Designing a minibinder against a Ruminococcus acetyltransferase

The target was an acetyltransferase (GNAT) domain-containing protein from Ruminococcus.

Target sequence: MIVTERLKIYPADKEQMQRFIESENDEELRSAYSEMLAGCLEFPDKWEWYAMWLIELHDGTHIGDLCFKGIGDDGVPEIGYGIRDAFQGCGYASEAVKGMVGWAFRIRL

Starting binder sequence: SAQRLRREKFISMIDDFEPLLDEYNASIRLINDPNAEELQAIFNFKSKDTDEEFEYVISVDKETLDASIERR

Computed backbone of the complex, before any changes:
């Protein structure tokens, strides 16, 4: 779990990932989330690299999501994120990115 | 430690991108070649409303902590 001044950022568990898949209406996104969960289940010791990460306020309000895209053969992680419209413009994206980069430095870099 | 100082320097440079991270859709590639002198991040920014796209490269020297930002 990553804790920032205002945020908690953590990898979704299996049930949470299943809810992402069930609630997604866009077929491409649903397929991508399904592939992510399959990766988590195949490589459970690398769960955090395949999972969707939830971005929450400290009170538990869900404000966005983050993931590692394209864990390629060269080992270069790519970070993607989204903040829900209602929470944009408050510096949450920057705060989340700083937290995730700091985490990636401790684990990978 | 040297690792902590490198991490903190790199994170402090991300603060310069706060408005862009809020305004644009972004992806970030983190590059740590163990044989390279520098740690790098490539920020790709895409407009939410137009076709505008651009990149910034942040580099931090692993030993000196000298840092640079380059737009491309």
């Amino acid at each position: 779990m990553i804790v920032t001044e205002r945020l908690k950022i953590y990898p979704a568990d299996k049930e949470q990932m299943q809810r992402f898949i069930e609630s997604e209406n866009d077929e491409e996104l649903r397929s991508a989330y399904s592939e992510m969960l399959a990766g988590c289940l195949e490589f459970p010791d690398k769960w955090e690299w395949y999972a969707m990460w939830l971005i929450e306020l400290h009170d538990g309000t869900h404000i966005g999501d983050l993931c590692f895209k394209g864990i390629g053969d060269d080992g270069v992680p790519e970070i993607g994120y989204g903040i829900r419209d209602a929470f944009q413009g408050c510096g949450y994206a920057s705060e989340a990115v700083k937290g995730m980069v700091g985490w990636a430095f401790r684990i990978r870099l | 430690s040297a690792q902590r100082l490198r991490r903190e320097k790199f994170i402090s440079m991300i603060d310069d991108f706060e408005p862009l991270l809020d305004e644009y859709n972004a992806s970030i590639r983190l590059i740590n070649d163990p044989n390279a002198e520098e740690l790098q991040a490539i920020f790709n920014f895409k407009s939410k409303d137009t076709d505008e796209e651009f990149e910034y490269v942040i580099s931090v020297d692993k030993e000196t902590l000298d840092a640079s930002i380059e737009r491309r």

All structures and binding effects described here were predicted by computation, and none was measured.

1. With L30F and L39Y, the binder ended up binding worse in the prediction, so the starting design remained the template. In the binder's first strand, Phe30 kept the backbone hydrogen bond to target Pro77 but lost leucine's contact with Leu109. In the second strand, Tyr39 lay against target Leu109 instead of Phe105. The bulkier rings may have fitted this nonpolar patch less well.

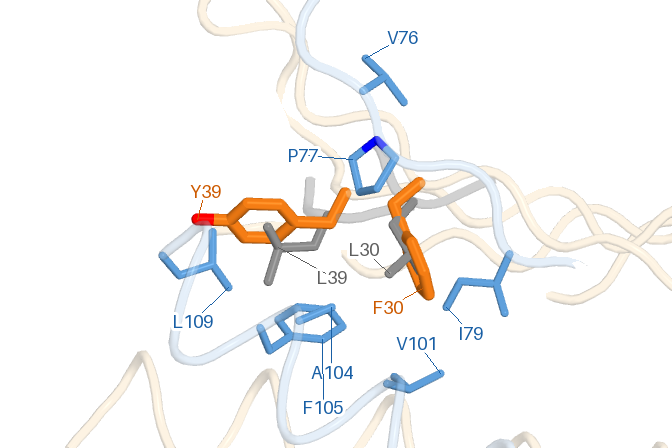
L30F and L39Y near target Pro77, Val101, Phe105 and Leu109, with old side chains gray, new ones orange and target residues blue. The close-ups each come from a single predicted structure, whose polar contacts are dashed; the description keeps to bonds found in a majority of the models.

2. As long as L21M and S27E were included, the binder was expected to underperform the template. Met21, in the binder's first helix, kept leucine's contacts and also reached target Ala93. In the first strand, Glu27 gained a salt bridge to target Lys69 but gave up serine's hydrogen bond to Glu78. Repulsion between the two glutamates may have outweighed the gain.

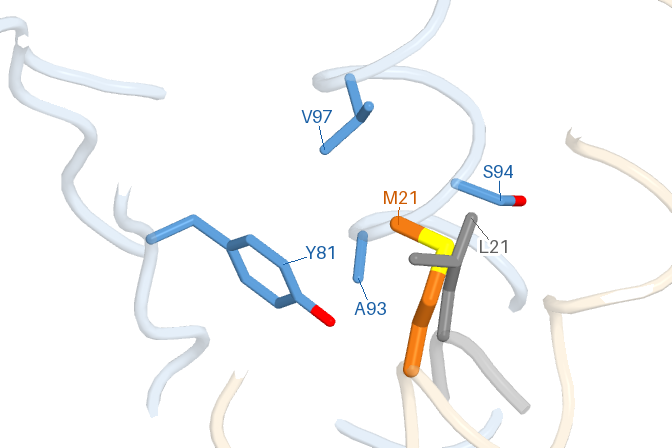
L21M beside target Tyr81, Ala93, Ser94 and Val97.

3. What happened to predicted binding with A26F and N32A was that it went down. Phe26, in the binder's first strand, extended alanine's contact with target Tyr81 to Ala93 and Val97, while loop residue Ala32 still touched target Leu109. However, binder Leu21 lost its packing against Tyr81, and binder Asp22 its hydrogen bond to target Gly91. The new ring may have crowded its neighbors.

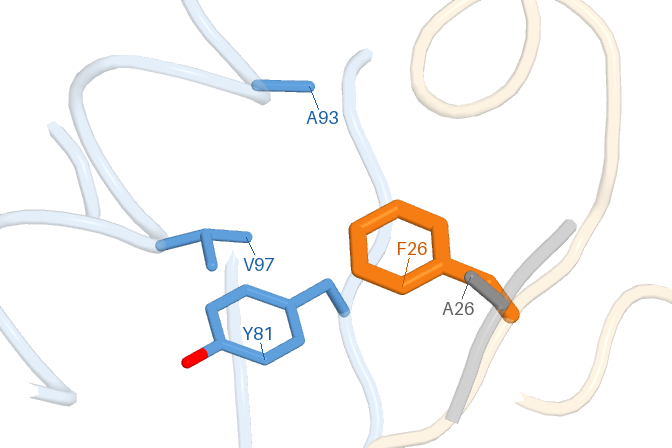
A26F beside target Tyr81, Ala93 and Val97.

4. As for R7F and I14K, both in the first helix, they left the binder with weaker modelled binding. Arg7 had rested on target Gly102, Phe105 and Arg106, whereas Phe7 met only Phe105. Ile14 had packed against target Lys98 and Val101, whereas Lys14 made no lasting contact. Losing this packing between helices probably cost more than was gained by removing Arg7's positive charge from beside Arg106.

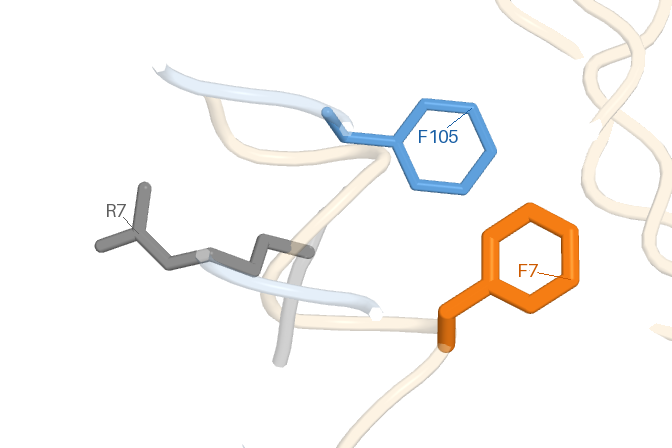
R7F near target Phe105, with the old binder laid onto the new pose.

5. Carrying Y24I and I28N, the binder was predicted to fall far behind the template, and no reliable bound arrangement emerged. Binder Tyr24, in a loop, had only grazed target Tyr81. Binder Ile28, in the first strand, had hydrogen-bonded backbone to backbone with target Ile79 and packed against Ile79, Tyr81 and Val97. A polar asparagine in that greasy site was the likelier cause, although the changes were not tested separately.

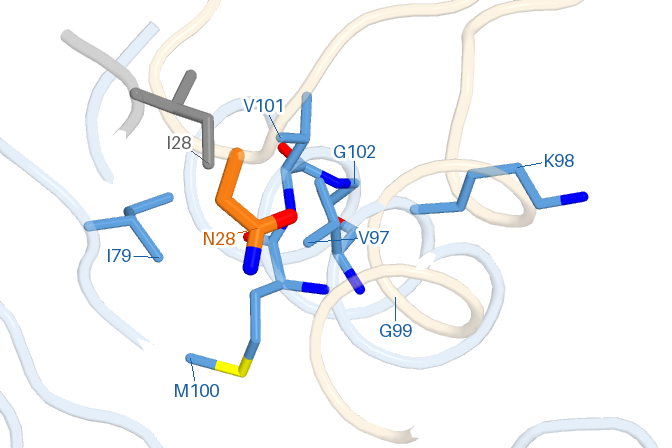
I28N near target Ile79, Val97 and Val101, with the variant laid onto the earlier design's pose.

6. With L21M and L39Y together, computed binding went down. Binder Met21 again added target Ala93 to leucine's contacts, but Tyr39 only brushed target Phe105, against which Leu39 had packed. Binder Ile28 also lost touch with target Tyr81, as it had in round 1, which shared L39Y. The extra reach of methionine apparently did not make up for looser packing elsewhere.

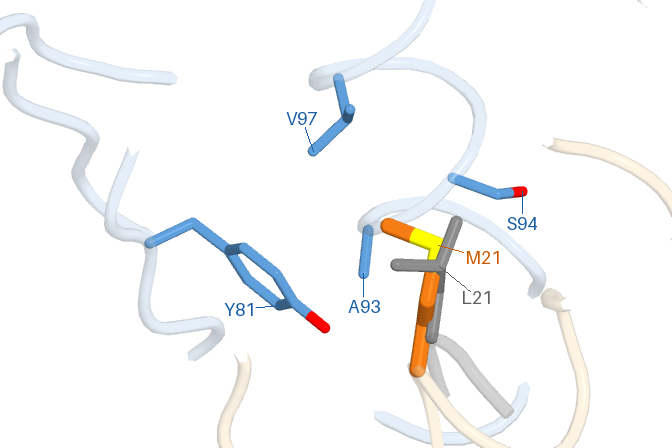
L21M among target Tyr81, Ala93, Ser94 and Val97.

7. As for D22E and E23N, the binder ended up with better predicted binding, and this design became the template. Near the end of the binder's first helix, Asp22 had hydrogen-bonded to the backbone of target Gly91. The longer Glu22 lay against Gly91 and bonded to the backbone of Gly89, Tyr92 and Ala93, where a target loop turns into a helix. Exposed backbone NH groups at the start of a helix suit a carboxylate, which probably explained the gain. Binder position 23 made no lasting contact before or after.

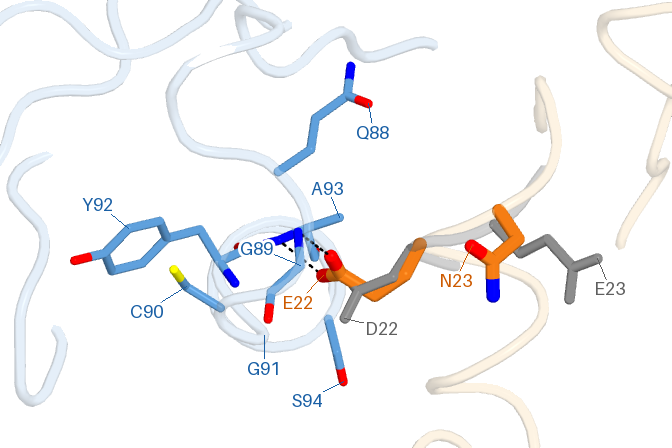
D22E and E23N near the target segment from Gln88 to Ser94.

8. Once I14K and L39Y were included, the binder was expected to underperform the template by a wide margin. Ile14 had packed against target Val97, Lys98 and Val101; Lys14 lost all of this and put a positive charge near Lys98. Tyr39 pressed on target Phe105, which Leu39 only skimmed in this template, but binder Arg7 lost its contact there. Together with round 4, this suggested that position 14 needed a nonpolar side chain.

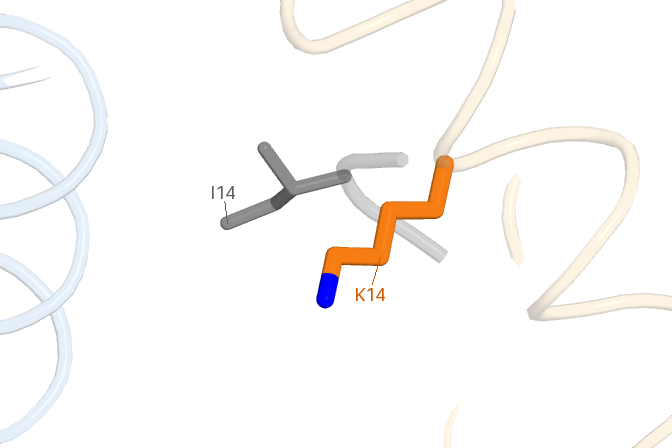
I14K with the old binder laid onto the new pose, and no target residue close enough to be drawn.

9. With R6Y and I11V, both in the first helix, predicted binding went up, and both changes entered the template. Binder position 6 had no lasting target contact as either residue, and Val11 rested on target Lys98 as Ile11 had. Elsewhere, binder Phe10 gained packing against target Val101, Asp15 against Lys98, and Leu30 against Phe105 in place of Leu109. The smaller valine may have let the helix settle differently, but the contacts gave no clear explanation.

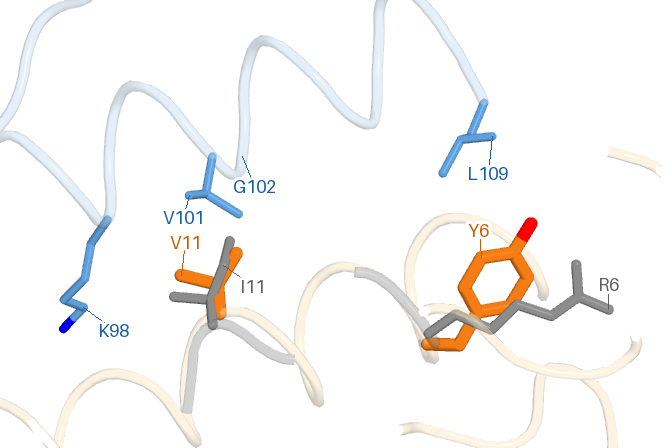
I11V and R6Y, with target Lys98, Val101, Gly102 and Leu109.

10. As for I14M and L30Y, the binder ended up binding far worse in the model. Met14 touched the same target residues as isoleucine. Tyr30, however, lost the backbone hydrogen bond to target Pro77 and the packing against Pro77 and Ile79, reaching Val76 and Ala104 instead. The large, polar-tipped ring probably pushed the binder's strand away from its partner.

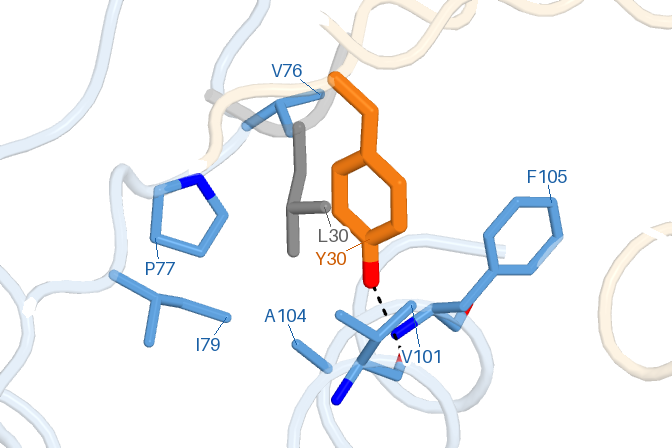
L30Y among target Val76, Pro77, Ile79, Val101, Ala104 and Phe105.

11. With V11R and E22Q included, the binder was predicted to trail the template. Arg11 kept valine's contact with target Lys98 and added a hydrogen bond to the backbone of Leu109, but binder Arg7 and Ile14 lost packing. Gln22 touched target Gln88 and retained the bond to Gly89, while losing those to Gly91, Tyr92 and Ala93. A neutral amide seemed a poorer partner than a carboxylate for the start of the target helix.

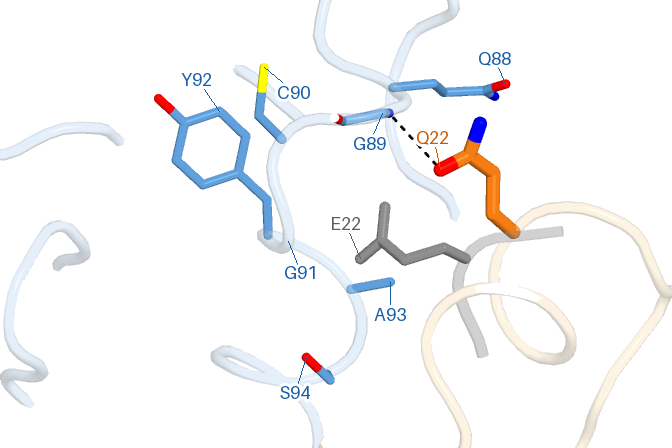
E22Q beside target Gln88, Gly89, Gly91, Tyr92 and Ala93.

12. What happened to computed binding with Q3R and V11F was that it fell. Position 3, early in the binder's first helix, made no lasting contact in either form. Phe11 added target Val101 and Phe105 to valine's contact with Lys98, but binder Ile14 lost Val101 and Asp15 lost its packing against Lys98. As with arginine in round 11, a large residue here appeared to gain contacts at its neighbors' expense.

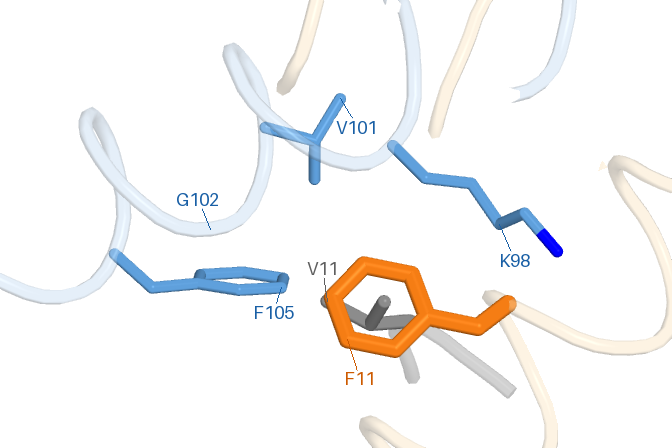
V11F beside target Lys98, Val101, Gly102 and Phe105.

13. As for E18R and L39F, the binder ended up with stronger predicted binding, and this design became the template. Arg18, in the first helix, lay against target Ser94 just as glutamate had. Phe39 packed against target Phe105 and gave up Leu109, which binder Leu30 now touched, while binder Arg7 gained a hydrogen bond to the Leu109 backbone. Pairing aromatic rings without tyrosine's hydroxyl may have helped, although the charge reversal at position 18 could also have contributed.

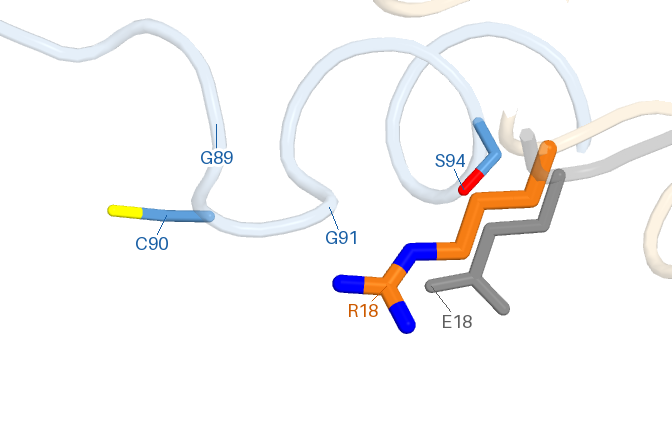
E18R near target Gly89, Cys90, Gly91 and Ser94.

14. As long as E38F and F39L were included, the binder was expected to underperform the template. Position 38, in the second strand, had no lasting target contact as either residue. The restored Leu39 still met target Phe105, while binder Leu30 lost Leu109 and regained Pro77 and Ile79. This was consistent with a preference for phenylalanine at 39, but the accompanying E38F left the cause open.

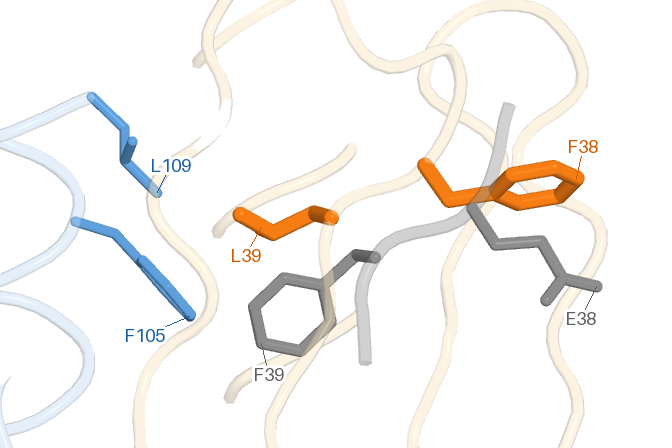
F39L and E38F, with target Phe105 and Leu109.

15. With L5I and D49E, predicted binding stayed about level, and the template was kept. Neither binder position 5, in the first helix, nor position 49, in a loop, had a lasting target contact before or after. Binder Glu22 gained a hydrogen bond to target Gly91, but these conservative changes away from the interface made little overall difference.

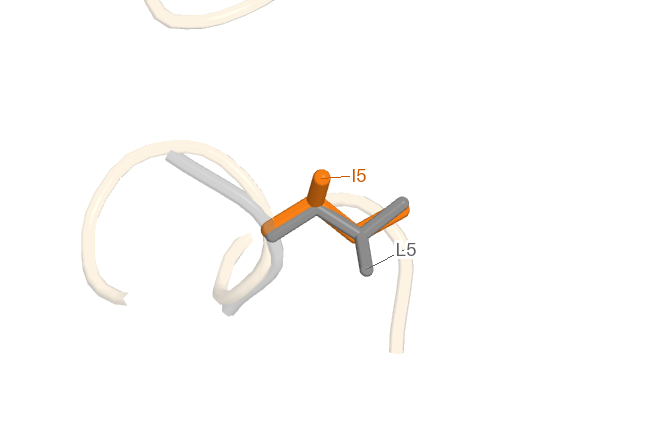
L5I, with no target residue close enough to be drawn.

16. As for L30T and N32L, the binder ended up with far weaker modelled binding. Leu30 had hydrogen-bonded to the backbone of target Pro77 and packed against Val101 and Leu109, whereas Thr30 touched only Phe105. In the following loop, Leu32 also met Phe105, replacing asparagine's contact with Leu109. Threonine was probably too short and polar to anchor this end of the strand.

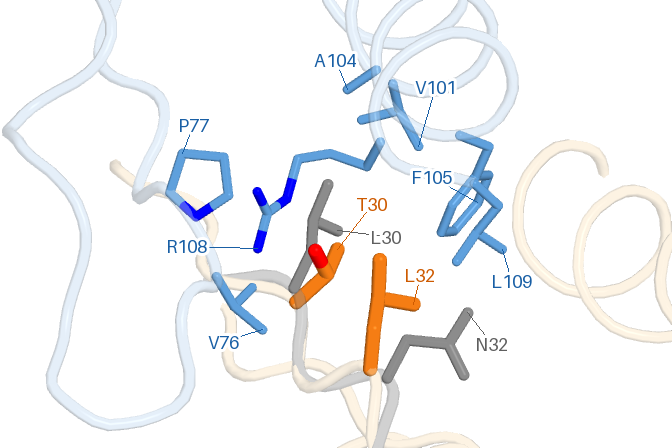
L30T and N32L near target Pro77, Val101, Phe105 and Leu109.

17. With S27M and L30V included, the binder was predicted to lag far behind the template. Met27 spread over target Lys69, Glu78, Ile79 and Gly80 but lacked serine's hydrogen bond to Glu78. Val30 lost the backbone bond to target Pro77 and made only glancing contact with Val76, Pro77 and Phe105. Since valine is nonpolar, the result suggested that leucine's length and shape mattered as well.

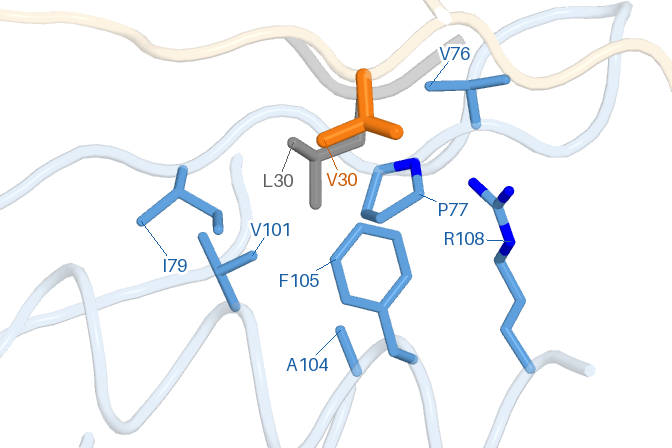
L30V near target Val76, Pro77, Val101 and Phe105.

The best design overall came from round 13 and carried R6Y, I11V, E18R, D22E, E23N and L39F. It was predicted to bind far better than the starting design, with a confidently modelled interface.

Final binder sequence: SAQRLYREKFVSMIDDFRPLLENYNASIRLINDPNAEEFQAIFNFKSKDTDEEFEYVISVDKETLDASIERR

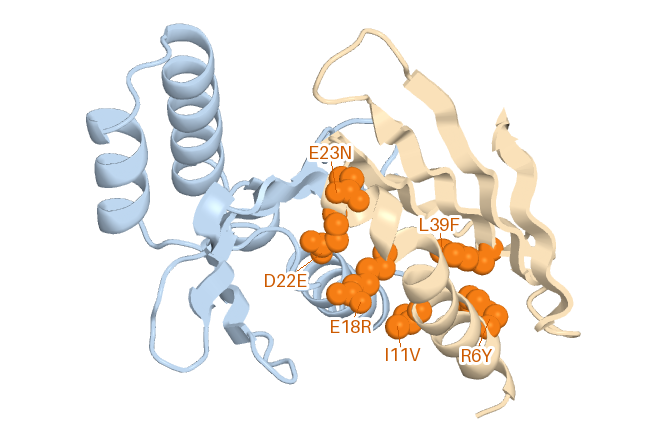
The final complex, with the target pale blue, the binder pale orange and the side chains that differ from the start shown as orange spheres.

Because changes were made in pairs, the preferences at single positions remained inferences. The predictions favored a binder strand paired with the target backbone at Ile79 and Pro77, anchored by nonpolar Ile28 and Leu30. Every design that replaced Leu30, with a larger or a smaller residue, was predicted to bind worse, and far worse when the bond to Pro77 was lost. Nearby, the favored designs kept a small Ala26 against target Tyr81 and a Ser27 able to hydrogen-bond to target Glu78.

Along the target helix, the predictions favored nonpolar packing: binder Phe10 and Ile14 against Val101, a compact Val11 against Lys98, Leu21 against Tyr81 and Ser94, and Phe39 against Phe105. Polar contacts completed the interface, with binder Glu22 at the start of the target helix, Asp15 in a salt bridge with Lys98, and Arg7 bonding to the backbone of Phe105 and Leu109.

The predictions argued against lysine at binder position 14, bulky residues at 11 or 26, a polar residue at 28, a neutral amide at 22, tyrosine at 39, and an acid at 27 beside target Glu78. Side chains that reached more of the target were seldom favored when their neighbors lost contacts in exchange.